# A minibinder against 4,5-dioxygenase

The target was 4,5-dioxygenase.

Target sequence: MNTNTDIAGFHAHIYFDTASREAAARVREGLGAKFDVRLGRWHEQPVGPHPKSMYQVAFLPHQFGEVVPWLMVNREGLDILVHPETGDDVKDHTDNSLWLGEKLPLNIEFLQRLKTI

Starting binder: VSAAETRRQTRLAAAIVELVEANPEYADRLSDDARRVYRRATNLVRAGEIRSPELERVLAELDRRTGLSDYF

Predicted complex (target, then binder):
């Protein structure tokens, strides 16, 4: 059991393309209406570790058991990355990550460069 | 300065480096105001002012205008 790593919060990244943008909008509206979460901006360009368009949802550890199950059943086929905030960006996007739908190819090399800055 | 804020600043600086190297057209899609802030940020990073108070302020403003921290 690993009890010595604190989780400050969680991020969910809702991935979409042109064909699924309306589904992403419905999911986003549902999240905002049902939960007190932080909804990031719509990002149409694949920047950082993300291979396609997405928006981020940030939430607190106590919200995990409500937000993630809601996404499991309401994602409308969208692929979603859920990861903790532990202070280790590489592990959070790899060993510590949870995928709903298909696991997408993240640019992990970008995250590794964070350690040199 | 909190640990969370320090991590956000580091993330934003890394995003700037990647955008300059791999995504030069990013600036073309910004509003005039956001583009001005972006160019200021890239100039400070290129000048080696990675830890300066000016870069911290510029990155915070850039994040407010663009949401770059959402990429993490």
């Amino acid at each position: 059991m690993n009890t010595n790593t604190d989780i400050a919060g969680f991020h969910a990244h809702i991935y979409f393309d042109t064909a699924s943008r309306e589904a992403a909008a419905r999911v986003r509206e549902g999240l905002g209406a049902k939960f007190d979460v932080r909804l990031g901006r719509w990002h149409e360009q694949p920047v950082g570790p993300h291979p396609k368009s997405m928006y981020q949802v940030a939430f607190l550890p106590h919200q995990f058991g409500e937000v993630v199950p809601w996404l499991m059943v309401n994602r409308e086929g969208l692929d979603i990355l859920v990861h903790p905030e532990t202070g280790d960006d590489v592990k959070d996007h790899t060993d510590n990550s949870l995928w709903l739908g298909e696991k997408l190819p993240l640019n992990i090399e970008f995250l590794q460069r964070l350690k040199t800055i | 300065v909190s640990a969370a804020e320090t991590r956000r600043q580091t993330r934003l600086a890394a995003a700037i480096v990647e955008l300059v190297e791999a995504n030069p057209e990013y600036a073309d899609r910004l509003s005039d105001d956001a583009r001005r802030v972006y160019r200021r940020a890239t100039n400070l990073v290129r000048a080696g002012e990675i830890r300066s108070p000016e870069l911290e302020r510029v990155l915070a403003e850039l994040d407010r205008r663009t949401g770059l921290s959402d990429y993490f």

All structures and binding effects described here were computed, not measured.

## The C-terminal tail and helix 4

The first mutant changed the binder's terminal residue, phenylalanine 72, to serine. Phe72 had packed against target Phe110, Leu111 and Leu114, while its backbone hydrogen-bonded to target His11 and His83. Grafting serine onto the starting design greatly loosened its predicted grip. No reliable pose emerged, probably because a small polar side chain could not fill this hydrophobic site.

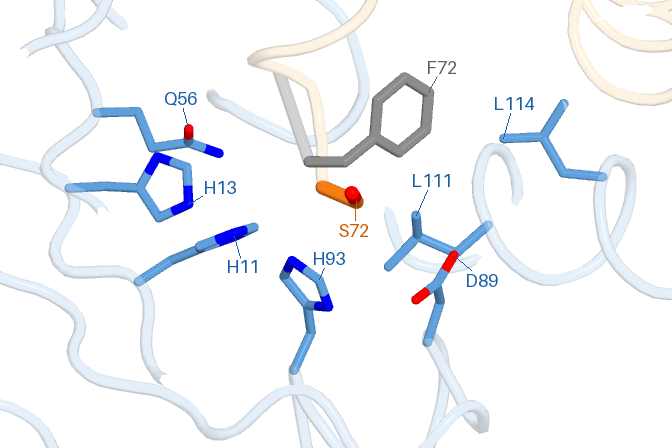
Phenylalanine 72 (gray, old) to serine (orange, new), with target residues including Leu111 and Leu114 in blue. The close-ups each come from a single predicted structure, whose polar contacts are dashed; the text counts only contacts that most of the models share.

Tyrosine 71 to tryptophan replaced a tail residue that lay against target His43, Val47 and Met54 and hydrogen-bonded to His43. With this substitution, the modelled hold tightened, and the mutant became the incumbent. Trp71 kept a backbone hydrogen bond to target His50 and packed against Val47, Gly48 and Phe110, suggesting that the broader ring bridged the target's loop and helix. Binder Glu18 also gained contact with target Leu114, and binder Arg29 with the target's Pro46 backbone.

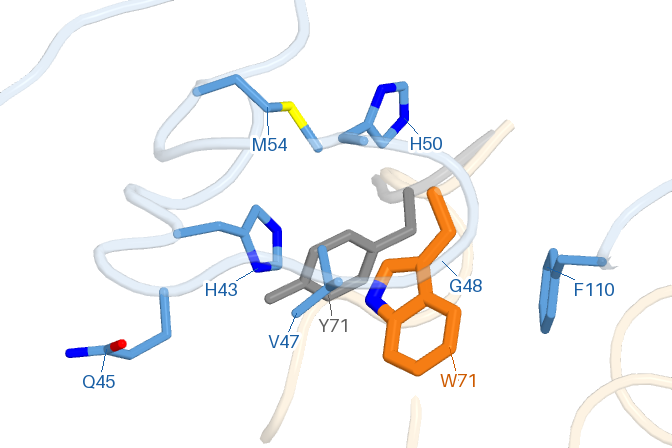
Tyrosine 71 to tryptophan, with target His43, Val47, Gly48 and Phe110.

In helix 4, arginine 65 to glutamate reversed the charge of a residue that only grazed target Arg41. The substitution was expected to weaken the complex and was dropped. Glu65 made a backbone hydrogen bond to that arginine but no salt bridge, and binder Glu18 lost target Leu114. These contacts did not clearly explain the decline.

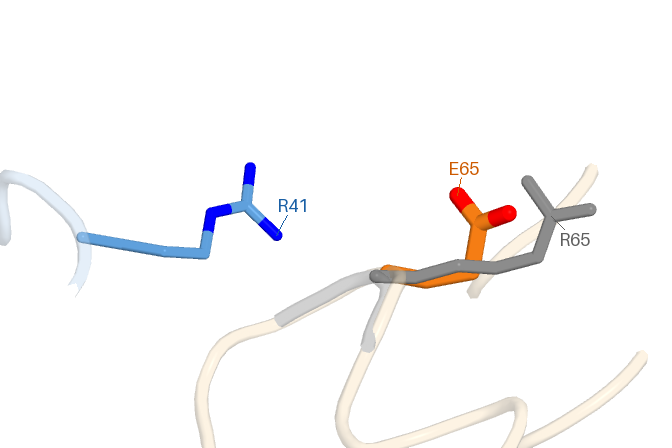
Arginine 65 to glutamate, with target Arg41.

Phenylalanine 72 to methionine exchanged the ring against target Phe110, Leu111 and Leu114 for a flexible chain. This variant was predicted to be far less able to bind. Methionine reached both leucines and target Asp89 but lost Phe110 and the backbone bond to His11, and several helix 1 contacts disappeared. Hydrophobicity alone apparently could not replace the ring's shape.

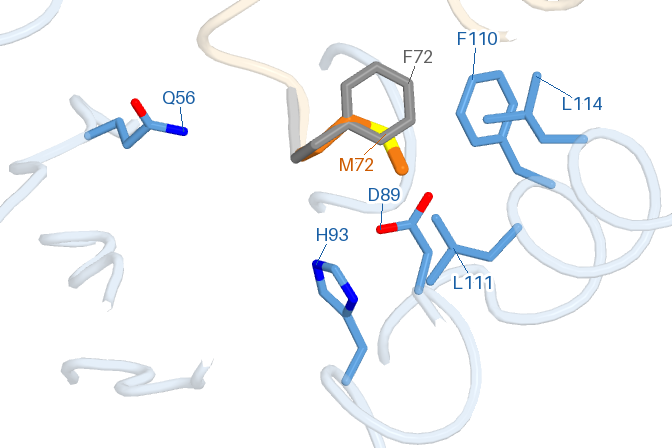
Phenylalanine 72 to methionine, with target Asp89, Phe110, Leu111 and Leu114.

Aspartate 70 to tryptophan altered a tail residue nestled against target Gly40, His43 and Gln56, with hydrogen bonds to His43, Gln56 and the Arg41 backbone. Grafting it onto the incumbent sharply loosened the computed grip. The binder could no longer be placed with confidence; the indole was probably too bulky for this polar niche.

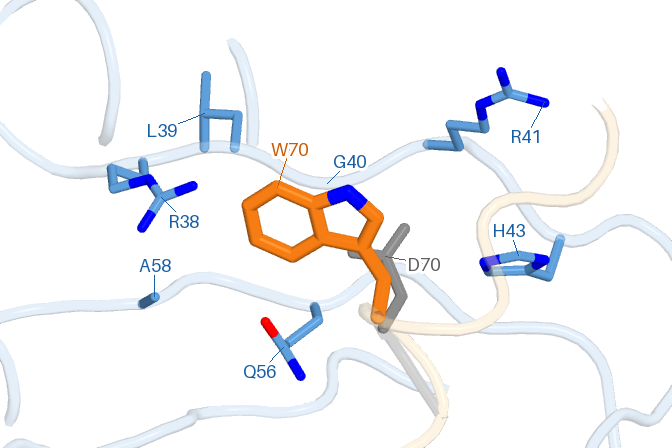
Aspartate 70 to tryptophan, with target Gly40, Arg41, His43 and Gln56.

Phenylalanine 72 to alanine reduced the side chain facing target Phe110, Leu111 and Leu114 to a methyl group. With alanine, the predicted hold loosened greatly. As with serine, no dependable pose resulted, implicating the missing ring more than serine's polarity.

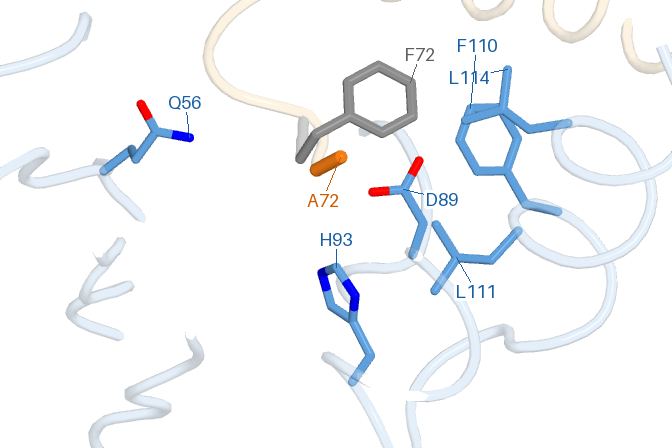
Phenylalanine 72 to alanine, with target Phe110, Leu111 and Leu114.

## Helix 1 and the tail

Leucine 19 to glutamine changed a helix 1 residue without lasting target contact. The substitution was expected to strengthen the complex and was carried forward. Gln19 hydrogen-bonded to the backbone of target Pro46 and Gly48. Binder Ala15 and Ala22 reached target Phe110, and binder Asn23 bonded to target Pro46, although other contacts lapsed, including binder Arg11's salt bridge to target Glu85. The gain may have reflected this wider resettling more than the amide's own bonds.

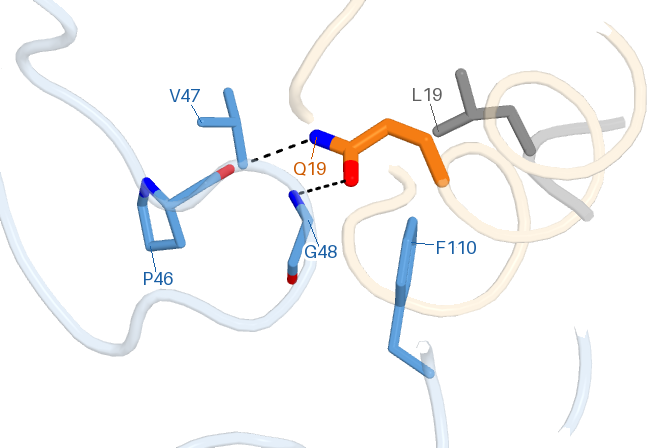
Leucine 19 to glutamine, with target Pro46, Val47, Gly48 and Phe110.

Glutamate 21 to arginine reversed a charge on the same helix, again at a position lacking a steady target partner. This variant was predicted to be better able to bind and became the incumbent. Arg21 lay near target Arg113, a pairing of like charges that would ordinarily repel, so the contacts left the improvement unexplained.

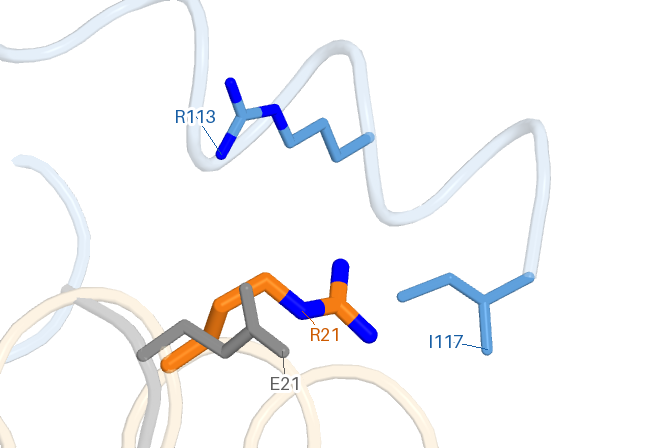
Glutamate 21 to arginine, with target Arg113 and Ile117.

In the tail, aspartate 70 to tyrosine replaced the residue bonded to target Arg41, His43 and Gln56. Grafting tyrosine onto the incumbent greatly loosened its modelled grip. Tyr70 gained a hydrogen bond to target Arg38 but surrendered the original ones. Like tryptophan, it seemed unable to reproduce the geometry of a short carboxylate.

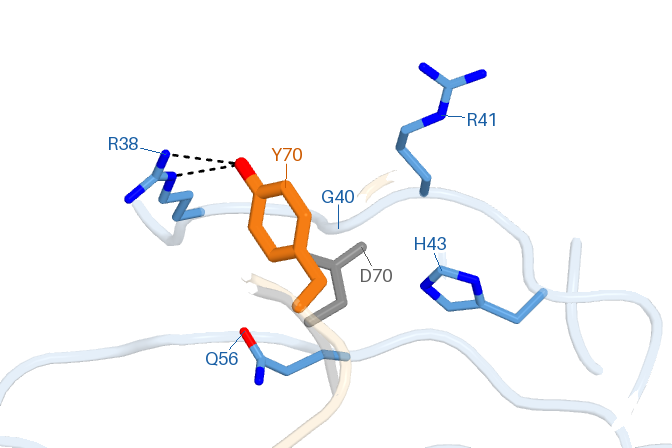
Aspartate 70 to tyrosine, with target Arg38, Arg41, His43 and Gln56.

Threonine 10 to leucine altered a helix 1 residue that had no persistent target contact in the incumbent. With leucine, the computed hold loosened. Leu10 found no partner either, and the interface offered no explanation.

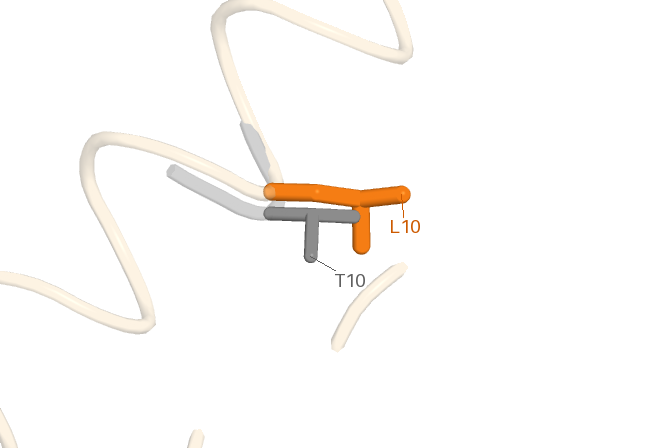
Threonine 10 to leucine, with no target residue near enough to draw.

Tryptophan 71 to histidine put a smaller, more polar ring in the tail where the indole had met target Val47, Gly48 and Phe110. The substitution was expected to weaken the complex severely. His71 kept those partners and added target Pro49, but binder Ala14, Ala15 and Phe72 lost target Leu114, Phe110 and Leu111, respectively. The indole may therefore have supported the surrounding hydrophobic packing.

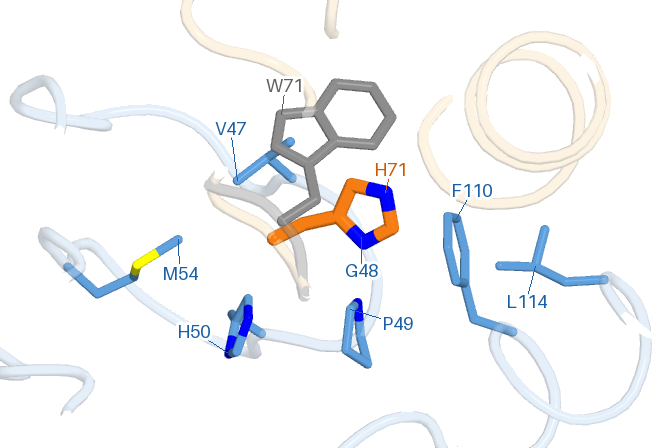
Tryptophan 71 to histidine, with target Val47, Gly48, Pro49 and Phe110.

Alanine 15 to leucine enlarged a helix 1 side chain resting on target Phe110 and Leu114. This variant was predicted to be about as able to bind and was not retained. Leu15 only brushed those residues. Binder Gln19 lost its hydrogen bonds while binder Arg29 gained bonds to target Gln45 and Pro46, so losses and gains perhaps cancelled.

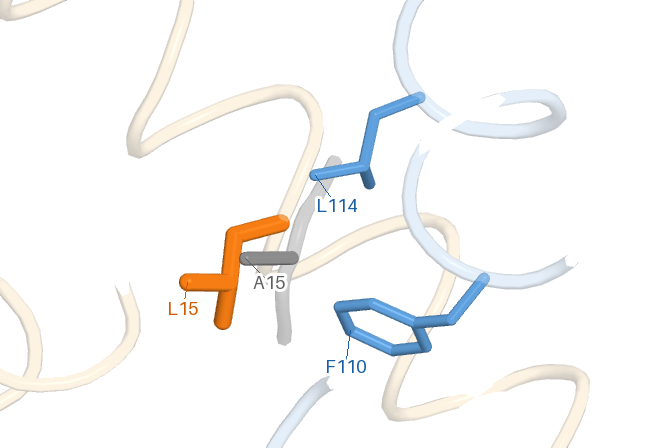
Alanine 15 to leucine, with target Phe110 and Leu114.

## Helices 1 and 2 along the target loop

Glutamine 19 to tryptophan replaced the amide bonded to the backbone of target Pro46 and Gly48. Grafting it onto the incumbent loosened the predicted grip. Trp19 spread over target Pro46, Val47, Gly48 and Phe110, while binder Ala15 lost Phe110 and binder Tyr26 lost its packing on the loop. The large ring probably crowded its neighbours aside.

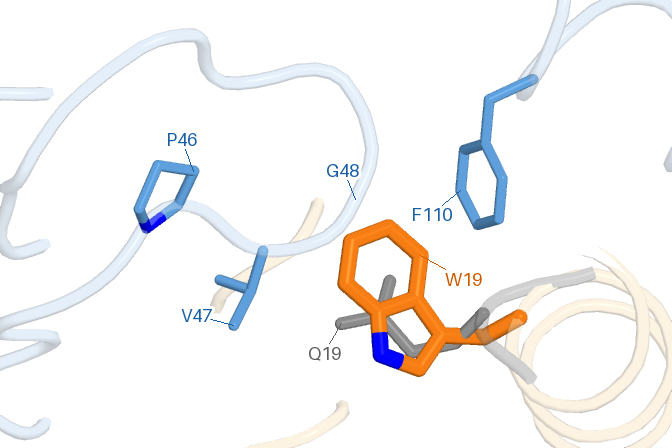
Glutamine 19 to tryptophan, with target Pro46, Val47, Gly48 and Phe110.

In helix 2, tyrosine 26 to histidine changed a ring lying against target Gln45 and Val47. With histidine, the modelled hold loosened greatly. His26 and binder Arg29 both hydrogen-bonded to target Gln45, but the ring's packing vanished, as did binder Gln19's bond to target Pro46. New polar contacts apparently could not replace tyrosine's broad surface.

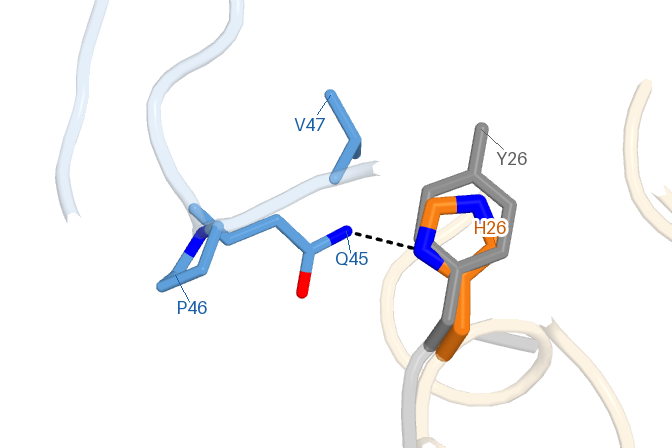
Tyrosine 26 to histidine, with target Gln45, Pro46 and Val47.

Glutamine 19 to leucine restored the starting residue in place of the amide bonded to target Pro46 and Gly48. The substitution was expected to leave the complex essentially unchanged, and glutamine stayed. Leu19 made no steady contact and binder Ala15 lost its packing, but binder Val17 and Arg29 gained contacts with target Ile117 and Gln45, respectively. Glutamine's earlier advantage thus seemed to depend on the background, which now included binder Arg21.

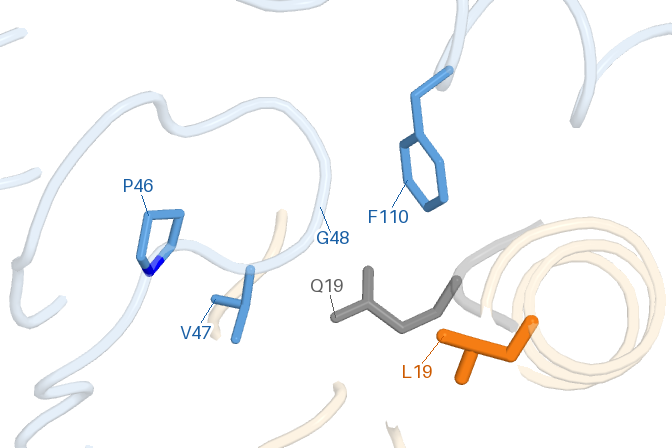
Glutamine 19 to leucine, with target Pro46, Val47, Gly48 and Phe110.

Arginine 29 to asparagine shortened a helix 2 side chain that leaned on target Gln45. This variant was predicted to bind about equally well, and the incumbent stood. Asn29 preserved the packing and added a hydrogen bond to the same glutamine, suggesting that neither arginine's length nor its charge was essential.

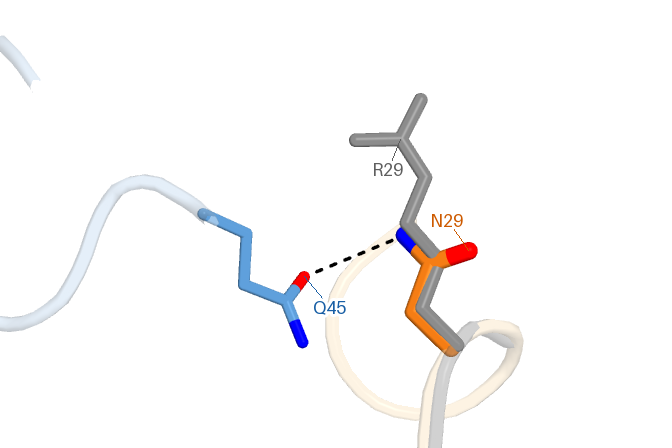
Arginine 29 to asparagine, with target Gln45.

Tyrosine 26 to glutamate exchanged the ring on target Gln45 and Val47 for an acidic chain. Grafting it onto the incumbent drastically loosened the computed grip. Glu26 scarcely reached target Gln45; as with histidine, lost packing against the loop was the likely cause.

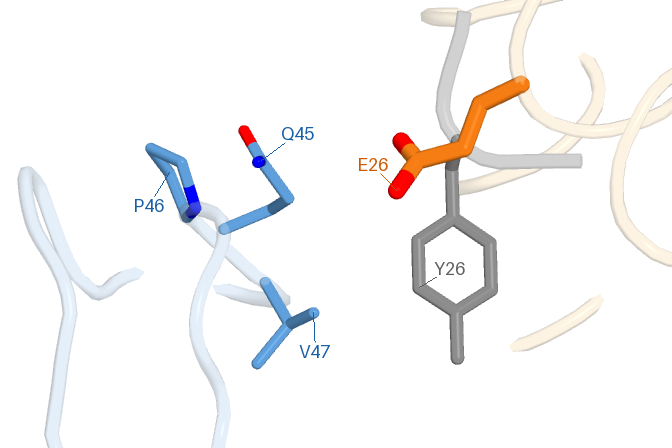
Tyrosine 26 to glutamate, with target Gln45, Pro46 and Val47.

## The assembled interface

The best design carried tyrosine 71 to tryptophan, leucine 19 to glutamine and glutamate 21 to arginine. It was predicted to bind far better than the start, through a confidently modelled interface.

Final binder: VSAAETRRQTRLAAAIVEQVRANPEYADRLSDDARRVYRRATNLVRAGEIRSPELERVLAELDRRTGLSDWF

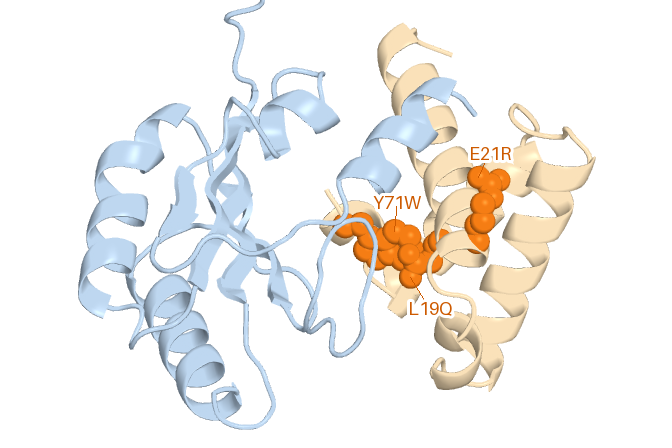
The final complex, with the target pale blue, the binder pale orange and the substituted side chains as orange spheres.

The predictions favored a binder anchored by its tail: a short hydrogen-bonding aspartate at 70 beside target Arg41, His43 and Gln56; a broad tryptophan at 71 between target Val47 and Phe110; and phenylalanine at 72 against target Leu111 and Leu114. They also favored tyrosine at binder position 26, covering target Gln45 and Val47.

Elsewhere on the binder, the predictions accepted glutamine or leucine at 19, tolerated leucine at 15 and asparagine at 29, and preferred arginine to glutamate at 21 for no evident structural reason. They disfavored leucine at 10, tryptophan at 19 and glutamate at 65. Above all, they argued against placing a bulky aromatic at 70 or trading the rings at 26, 71 and 72 for smaller, more polar or more flexible side chains.